# Editing a minibinder against a bacterial protein domain

The starting design is a 67-residue helical minibinder with no reliably predicted position on its target, the bacterial Large polyvalent protein associated domain-containing protein. All structures and binding outcomes here are computed predictions, not assay measurements.

Target sequence: MEKKTYITEAERKKCRRVADAFAELEDADVVVVDVGRYGFVKLQYYTPPIGFENDFTFTDSRELFEDLWQEWLNMQLYWIAEGTPLLEDGYDEVFKSLPEEKQNELMGRKKHFAKTAGIEIM

Starting binder: SRERQTQFIIDFIAKIGRLIENGEIEPEYGFEYVRNAKKELLELAPETDPEIVKAIDEILAKEPLYN

A model of the two together, with the target as the first chain:
């Protein structure tokens, strides 16, 4: 078992900002909870009582941002490709199949999320 | 929605409580998770049913049993 890392106060403030910015994205089946010195927990449910993944405790604001973005994007791609055979090819293939303007729209949402969250996109 | 997010937090607290009882999480981690999740719950939904809050407090009241 790997030792859990305590979140620094500086990273806790940054993670709070990331979490608040994520709440501005539309309703996802994901919520982020500040659990104190151990950081932030991502809660993910599809149907009760599947439960949550406590392996997704975050102490780094960039890691939290990237994980939340990927989660939100995958949910959008799921809804776009629901009921089609394209889902069997994976979310990367769903994204590549989209018209360029839709791809740009989604990446524009990432830029907005990053700006609000105070995260520099590389 | 806020109501759905509230339910997620409640379900999380209940699951942590079970993990503590089952010895599947270090009690120190588990009780810290519950204390902070309760705070987040009440900030999000101050109107949370008092019986739910009472049940959460009953989980926390067990902490001395694990010291």
């Amino acid at each position: 078992m790997e030792k859990k890392t305590y979140i620094t106060e500086a990273e806790r403030k940054k993670c709070r900002r990331v979490a608040d910015a994520f709440a501005e994205l539309e309703d996802a089946d994901v919520v982020v909870v500040d659990v104190g010195r151990y950081g932030f927990v991502k809660l993910q449910y599809y149907t009760p009582p599947i439960g949550f993944e406590n392996d997704f405790t975050f102490t780094d604001s960039r890691e939290l941002f990237e994980d939340l973005w990927q989660e939100w994007l995958n949910m959008q791609l799921y809804w776009i490709a629901e009921g089609t055979p394209l889902l069997e090819d994976g979310y990367d293939e769903v994204f590549k199949s989209l018209p360029e303007e839709k791809q740009n729209e989604l990446m524009g949402r990432k830029k907005h999320f990053a700006k609000t969250a105070g995260i520099e996109i590389m | 929605s806020r109501e759905r997010q509230t339910q997620f937090i409640i379900d999380f607290i209940a699951k942590i409580g079970r993990l503590i009882e089952n010895g599947e999480i270090e009690p120190e981690y588990g009780f810290e998770y519950v204390r902070n999740a309760k705070k987040e719950l009440l900030e999000l939904a101050p109107e949370t049913d008092p019986e739910i809050v009472k049940a959460i407090d009953e989980i926390l009241a067990k902490e001395p049993l694990y010291n």

Each variant is built on and compared with the reference, meaning the best design so far. Edited positions always belong to the binder, and target residues are labelled as such.

## 1. Positions 8 and 29

The edits are F to I at position 8, in helix 1, and Y to L at position 29, in helix 2. Neither old residue has dependable contacts. Does the pair disrupt association?

Result: No, predicted association is about the same. The binder still lacks a clear placement, and the start remains the reference.

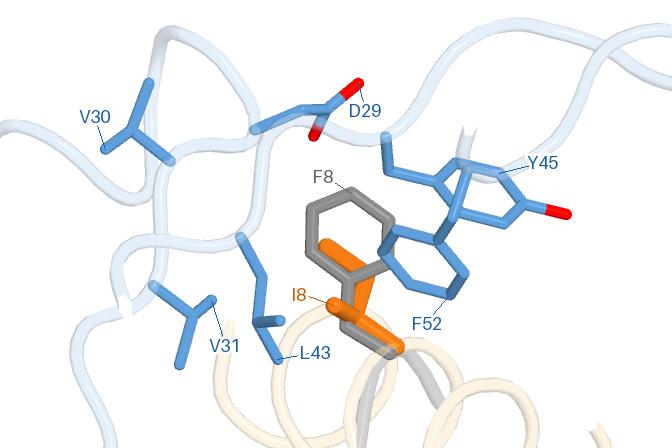
F to I at position 8, with the old side chain gray, the new one orange, and target residues including V31, L43 and Y45 blue. Throughout, dashed lines are the polar contacts of just the one model drawn; only those that persist from model to model count as bonds in the text.

## 2. Positions 9 and 37

With contacts still undefined, how do I to P at position 9 (helix 1) and A to I at position 37 (helix 2) rate?

Result: Most likely harmful to predicted binding, so both are dropped. Proline may disturb the helix, but there is no trustworthy pose to check.

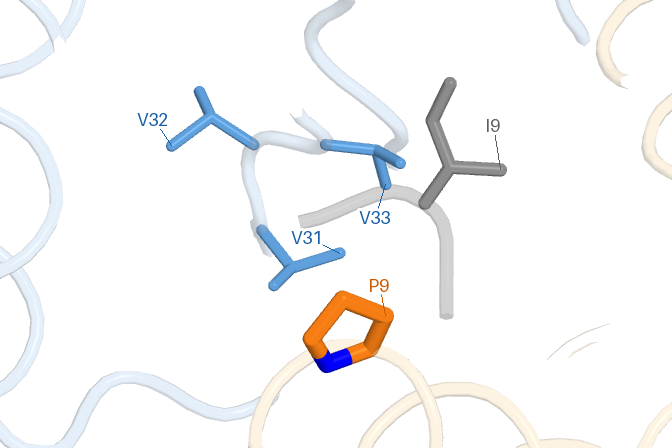
I to P at position 9 near target V31, V32 and V33, with the old binder overlaid on the new pose.

## 3. Positions 29 and 40

Helix 2, still unplaced on the target, takes Y to H at position 29 and E to L at position 40. Is recognition compromised?

Result: No, predicted recognition is essentially unaffected. No definite interface emerges, and the reference stays.

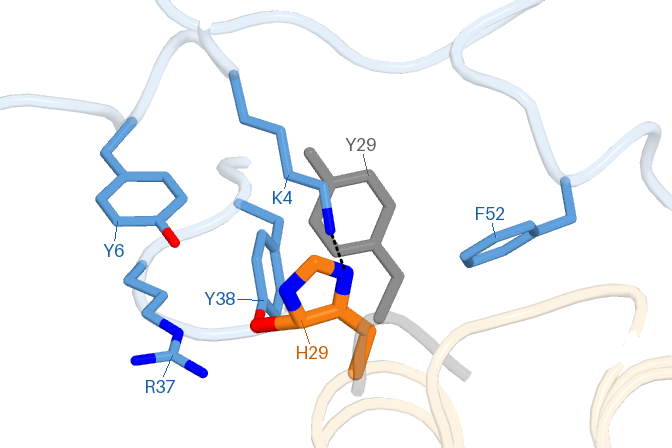
Y to H at position 29, with target K4, R37 and Y38.

## 4. Positions 5 and 8

Helix 1 takes Q to I at position 5 and F to L at position 8, neither with established contacts. What is the expected outcome?

Result: Probably improved binding, and this variant becomes the reference. The model now places the binder clearly: I5 and L8 both rest against target V31, and L8 also meets target Q44 and Y45. Aliphatic side chains plausibly suit this partly greasy patch, though the two edits share the credit.

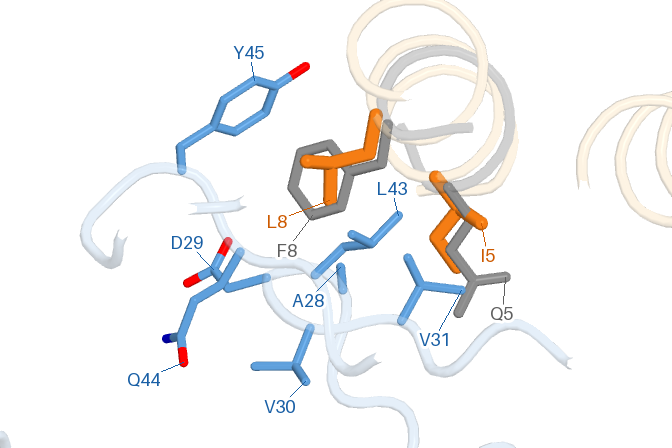
Q to I at position 5 and F to L at position 8, with target V31, Q44 and Y45.

## 5. Positions 12 and 29

Binder F12, in helix 1, nestles against target V35, V41 and L43, while Y29 touches target K4 and Y38. With F to L at position 12 and Y to L at position 29, is binding tighter, looser or the same?

Result: Much looser in the prediction, and neither edit is kept. The pose becomes uncertain. Leucine may fill less space than one or both rings did.

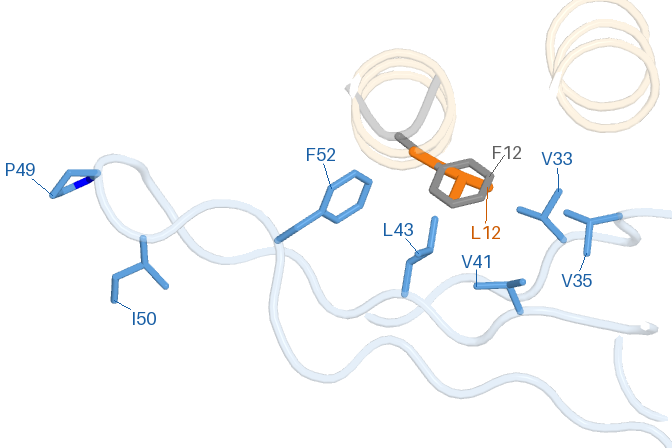
F to L at position 12, with target V35, V41, L43 and F52.

## 6. Positions 1 and 24

Two loop residues change: S to M at position 1, which grazes target A28, and E to S at position 24, which has no lasting contact. Does the binder stick better?

Result: No, predicted binding is worse, and the reference stands. The placement becomes unreliable, which such sparse contacts do not explain.

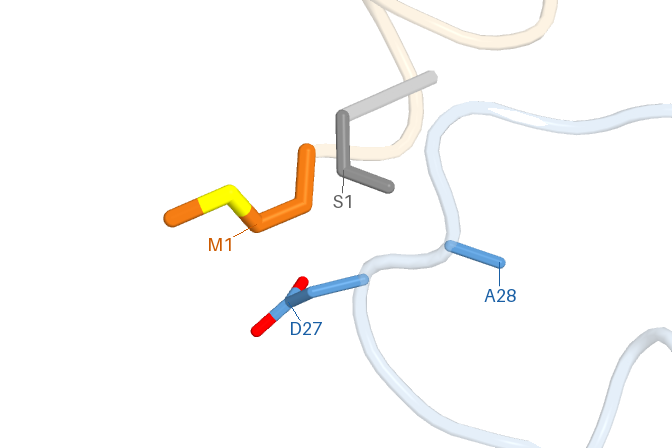
S to M at position 1, with target D27 and A28.

## 7. Positions 8 and 32

Binder L8 sits on target V31, Q44 and Y45. In helix 2, E32 lies against target R37 and Y38 and hydrogen-bonds to the former's backbone. Do L to E at position 8 and E to S at position 32 disrupt association?

Result: Yes, predicted association is severely disrupted, and both are discarded. No clear pose survives. Burying a charge beside valine is probably costly, and serine may be too short to reach the target backbone.

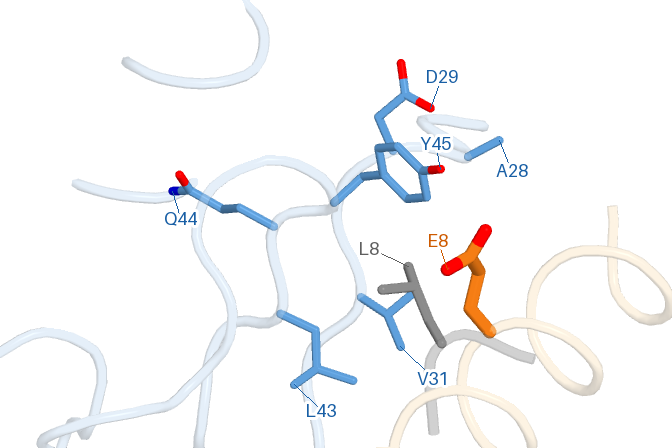
L to E at position 8, with target V31, Q44 and Y45.

## 8. Positions 9 and 40

Binder I9 and E40 both touch target V33. E40 also forms a salt bridge with target R16 and a hydrogen bond to the backbone of target D34, whose like charge is close. How do I to A at position 9 and E to M at position 40 rate?

Result: Most likely very harmful to predicted binding, so the reference holds. The binder loses its defined position, perhaps through reduced packing, lost polar contacts or both.

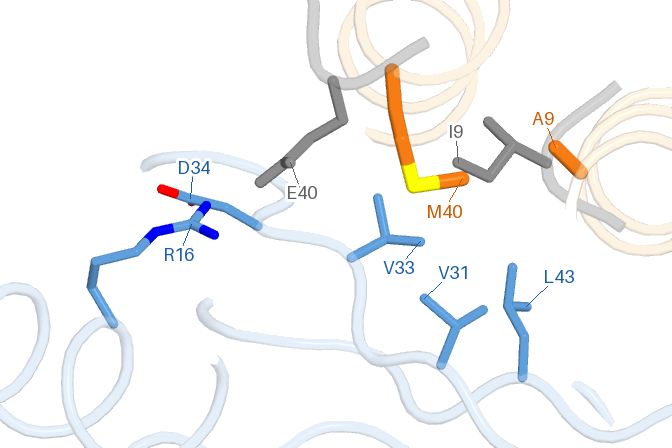
I to A at position 9 and E to M at position 40, with target R16, V33 and D34.

## 9. Positions 7 and 29

Binder Q7, in helix 1, brushes target Y45, and Y29 leans on target K4 and Y38. Do Q to R at position 7 and Y to W at position 29 compromise recognition?

Result: No, predicted recognition is about the same, and neither is adopted. R7 still only brushes target Y45, while W29 spreads across target M1, K3, K4 and Y38. A broader contact is not automatically a better one.

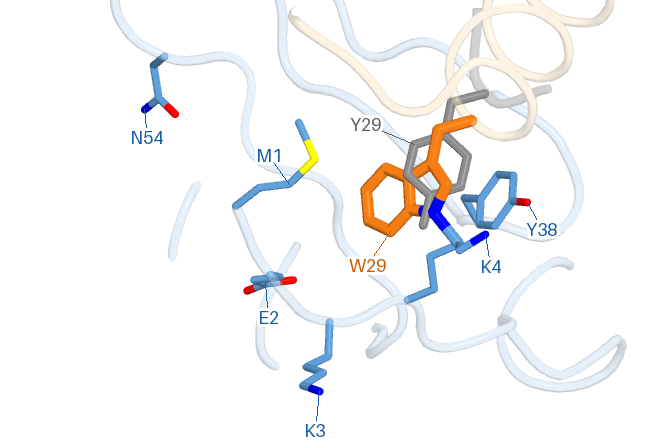
Y to W at position 29, with target M1, K3, K4 and Y38.

## 10. Positions 19 and 36

Binder L19, in helix 1, has no regular partner, while N36, in helix 2, contacts target V35. What is expected from L to R at position 19 and N to V at position 36?

Result: Probably greatly diminished binding, and the reference is retained. The pose is no longer dependable. Branched valine may fit the helix or the interface poorly, but this pair cannot separate the edits.

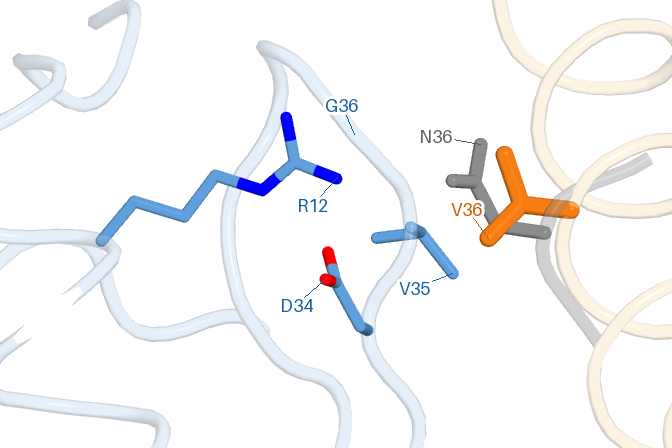
N to V at position 36, with target D34, V35 and G36.

## 11. Positions 19 and 44

This variant combines L to R at position 19 with L to K at position 44, in helix 2. Neither leucine consistently touches the target. Tighter, looser or the same?

Result: Tighter, as modelled, making this the new reference. R19 forms a salt bridge with target D55, K44 forms one with target E26, and binder S1 gains a backbone hydrogen bond to target D29. Complementing these acidic residues likely helps. Since R19 is acceptable here, valine looks the likelier problem in variant 10.

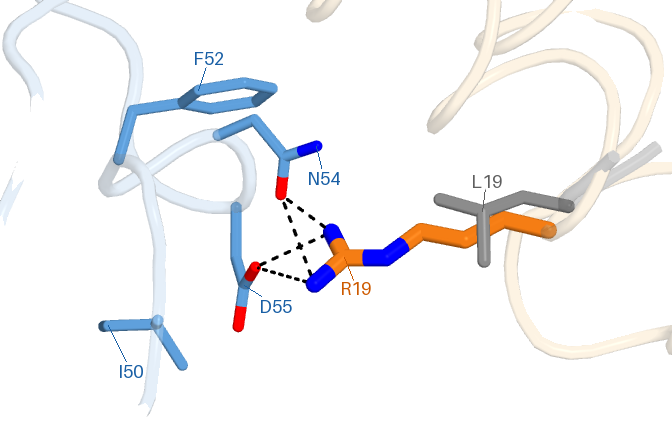
L to R at position 19, with target F52, N54 and D55.

## 12. Positions 19 and 40

Binder R19 pairs with target D55, and E40 engages target R16, V33 and D34. Do R to L at position 19 and E to L at position 40 make the binder stick better?

Result: No, predicted binding stays roughly where it was, and the reference keeps R19 and E40. Both salt bridges vanish, along with some packing by binder I9 and F12, while L40 still touches target V33. Neither bridge seems essential, though leucine packing or relief from target D34's charge may compensate.

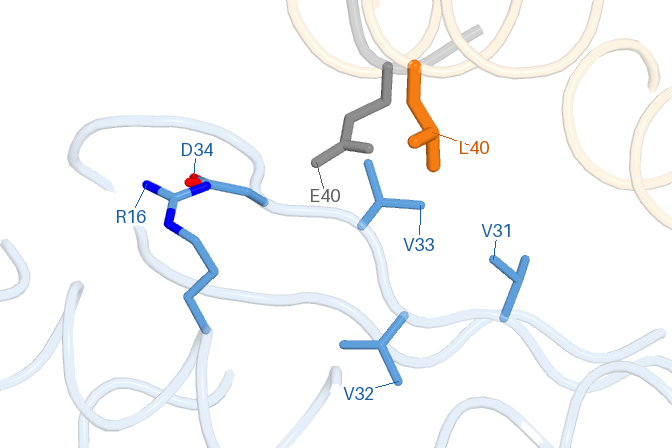
E to L at position 40, with target R16, V33 and D34.

## 13. Positions 28 and 32

In helix 2, E28 forms a salt bridge with target R37 and a hydrogen bond with target Y38, and E32 contacts the same pair. Do E to Q at position 28 and E to K at position 32 disrupt association?

Result: Yes, predicted association is badly disrupted, and neither is kept. The binder has no convincing placement. Removing two negative charges and adding a positive one beside target R37 plausibly turns attraction into repulsion.

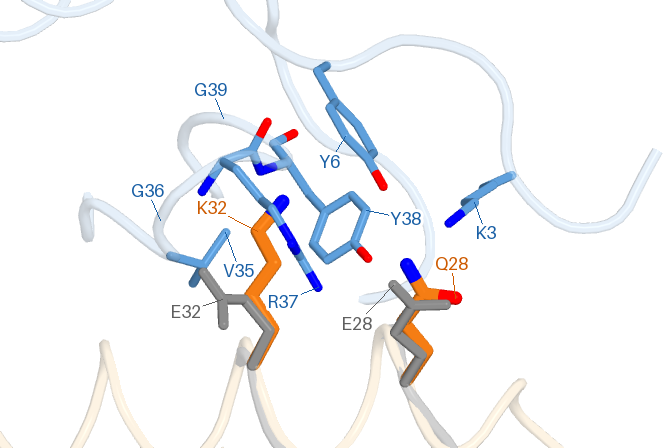
E to Q at position 28 and E to K at position 32 near target R37 and Y38, with the variant overlaid on the earlier pose.

## 14. Positions 26 and 32

The binder's loop residue E26 has no persistent contact, while E32 holds the backbone of target R37. How do E to P at position 26 and E to N at position 32 rate?

Result: Most likely very harmful to predicted binding, leaving the reference unchanged. N32 retains only target Y38, and binder N36 and E40 lose hydrogen bonds to the target backbone at V35 and D34. A shorter side chain may loosen this whole stretch, although proline could also reshape the loop.

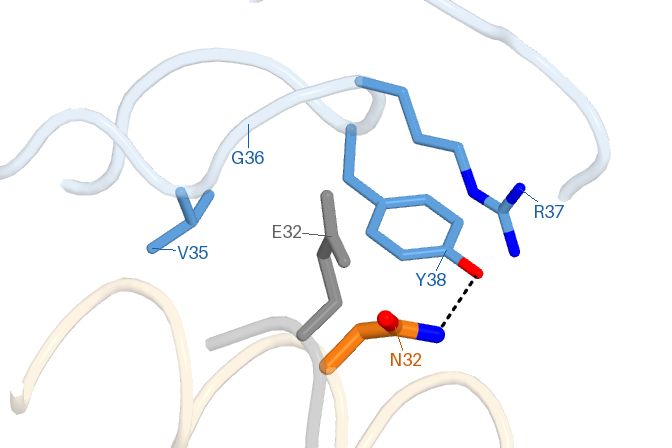
E to N at position 32, with target G36, R37 and Y38.

## 15. Positions 7 and 44

Binder Q7 skims target Y45, and K44 pairs with target E26. Do Q to Y at position 7 and K to V at position 44 compromise recognition?

Result: Yes, predicted recognition is compromised, so both are dropped. Y7 settles against target Y45, but V44 finds no partner. Binder R19 trades its salt bridge for contact with target F52, and binder S1 and D11 lose hydrogen bonds. The added packing apparently fails to repay these polar losses.

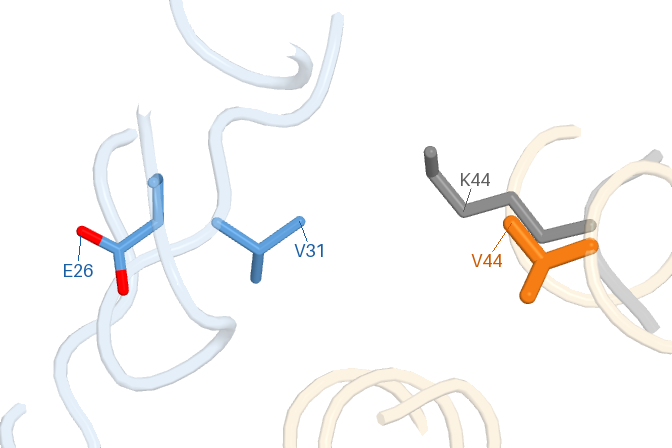
K to V at position 44, with target E26 and V31.

## 16. Positions 15 and 29

Binder K15, in helix 1, lies on target F52. Y29 touches target Y38 and hydrogen-bonds to the backbone of target K4. What is expected from K to Y at position 15 and Y to H at position 29?

Result: Probably much improved binding, and both edits enter the reference. Y15 covers target P49 and F52, a surface likely to suit an aromatic ring. H29 keeps only target Y38, and binder N36 loses its hydrogen bond to target V35. Either edit, or both, could supply the gain.

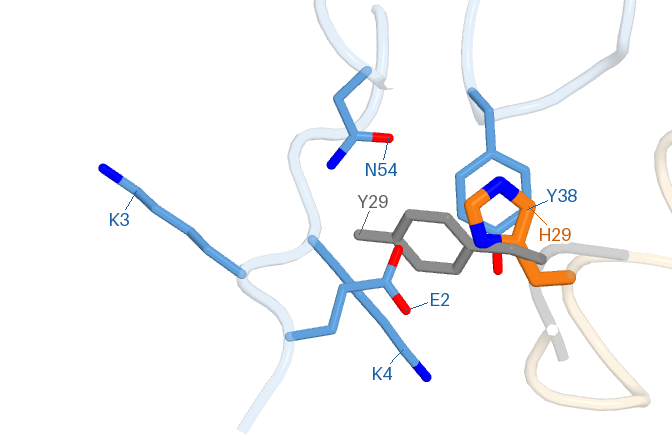
Y to H at position 29, with target K4, Y38 and N54.

## 17. Positions 29 and 36

Binder H29 rests on target Y38, and N36 on target V35 and G36. With H to Y at position 29 and N to G at position 36, is binding tighter, looser or the same?

Result: Far looser, as computed, and the reference stays. Y29 still meets target Y38, but the new glycine hardly reaches the target. Binder I9 loses its packing, and E40 its salt bridge and hydrogen bond. Glycine may leave a gap and soften the helix, though tyrosine could contribute too.

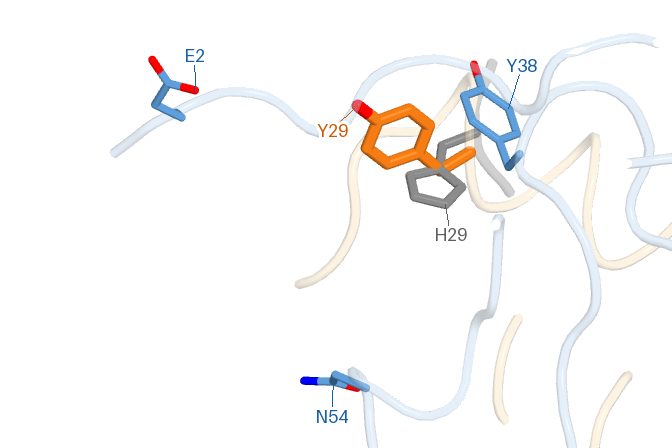
H to Y at position 29, with target E2, Y38 and N54.

## 18. Positions 26 and 29

Binder E26 now forms a salt bridge with target K4, close to the like charge of target E2, while H29 touches target Y38. Do E to D at position 26 and H to Y at position 29 make the binder stick better?

Result: No, predicted binding is far worse, and neither is kept. Y29 touches target K4 and Y38, but D26 makes no stable contact, perhaps for lack of reach. Binder R4, I5 and K44 also lose contacts. Both returns to tyrosine fare badly, suggesting that histidine suits this reference without isolating its effect.

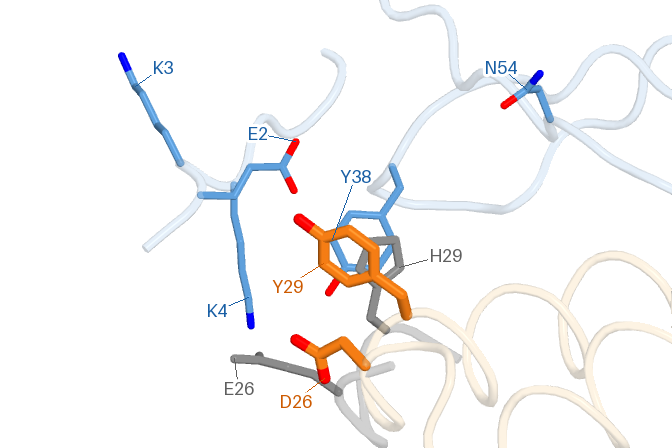
E to D at position 26 and H to Y at position 29, with target E2, K4 and Y38.

## What this target wants from a binder

The best design is variant 16, with a confidently modelled interface and far better predicted binding than the start. It carries I5, L8, Y15, R19, H29 and K44.

Final binder: SRERITQLIIDFIAYIGRRIENGEIEPEHGFEYVRNAKKELLEKAPETDPEIVKAIDEILAKEPLYN

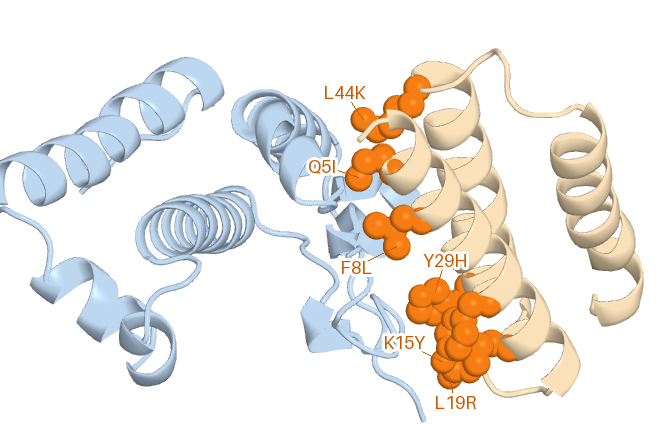
The final complex, with the target pale blue, the binder pale orange and side chains that differ from the start as orange spheres.

Along helix 1, the predictions favor a hydrophobic face: aliphatic residues at positions 5, 8 and 9 over target V31 and V33, and aromatic rings at 12 and 15 against target V41, L43, P49 and F52.

Along helix 2, they favor more polar partners: glutamates at 28 and 32 beside target R37, histidine at 29 against target Y38, asparagine at 36 on target V35 and G36, and lysine at 44 opposite target E26. In the loop, glutamate at 26 reaches target K4. Salt bridges from positions 19 and 40 appear more negotiable.

The predictions discourage charge at position 8, smaller side chains at 9 and 12, shortening or reversing the acid at 32, and valine or glycine at 36. Because every variant pairs two edits, these preferences remain inferences about the individual positions.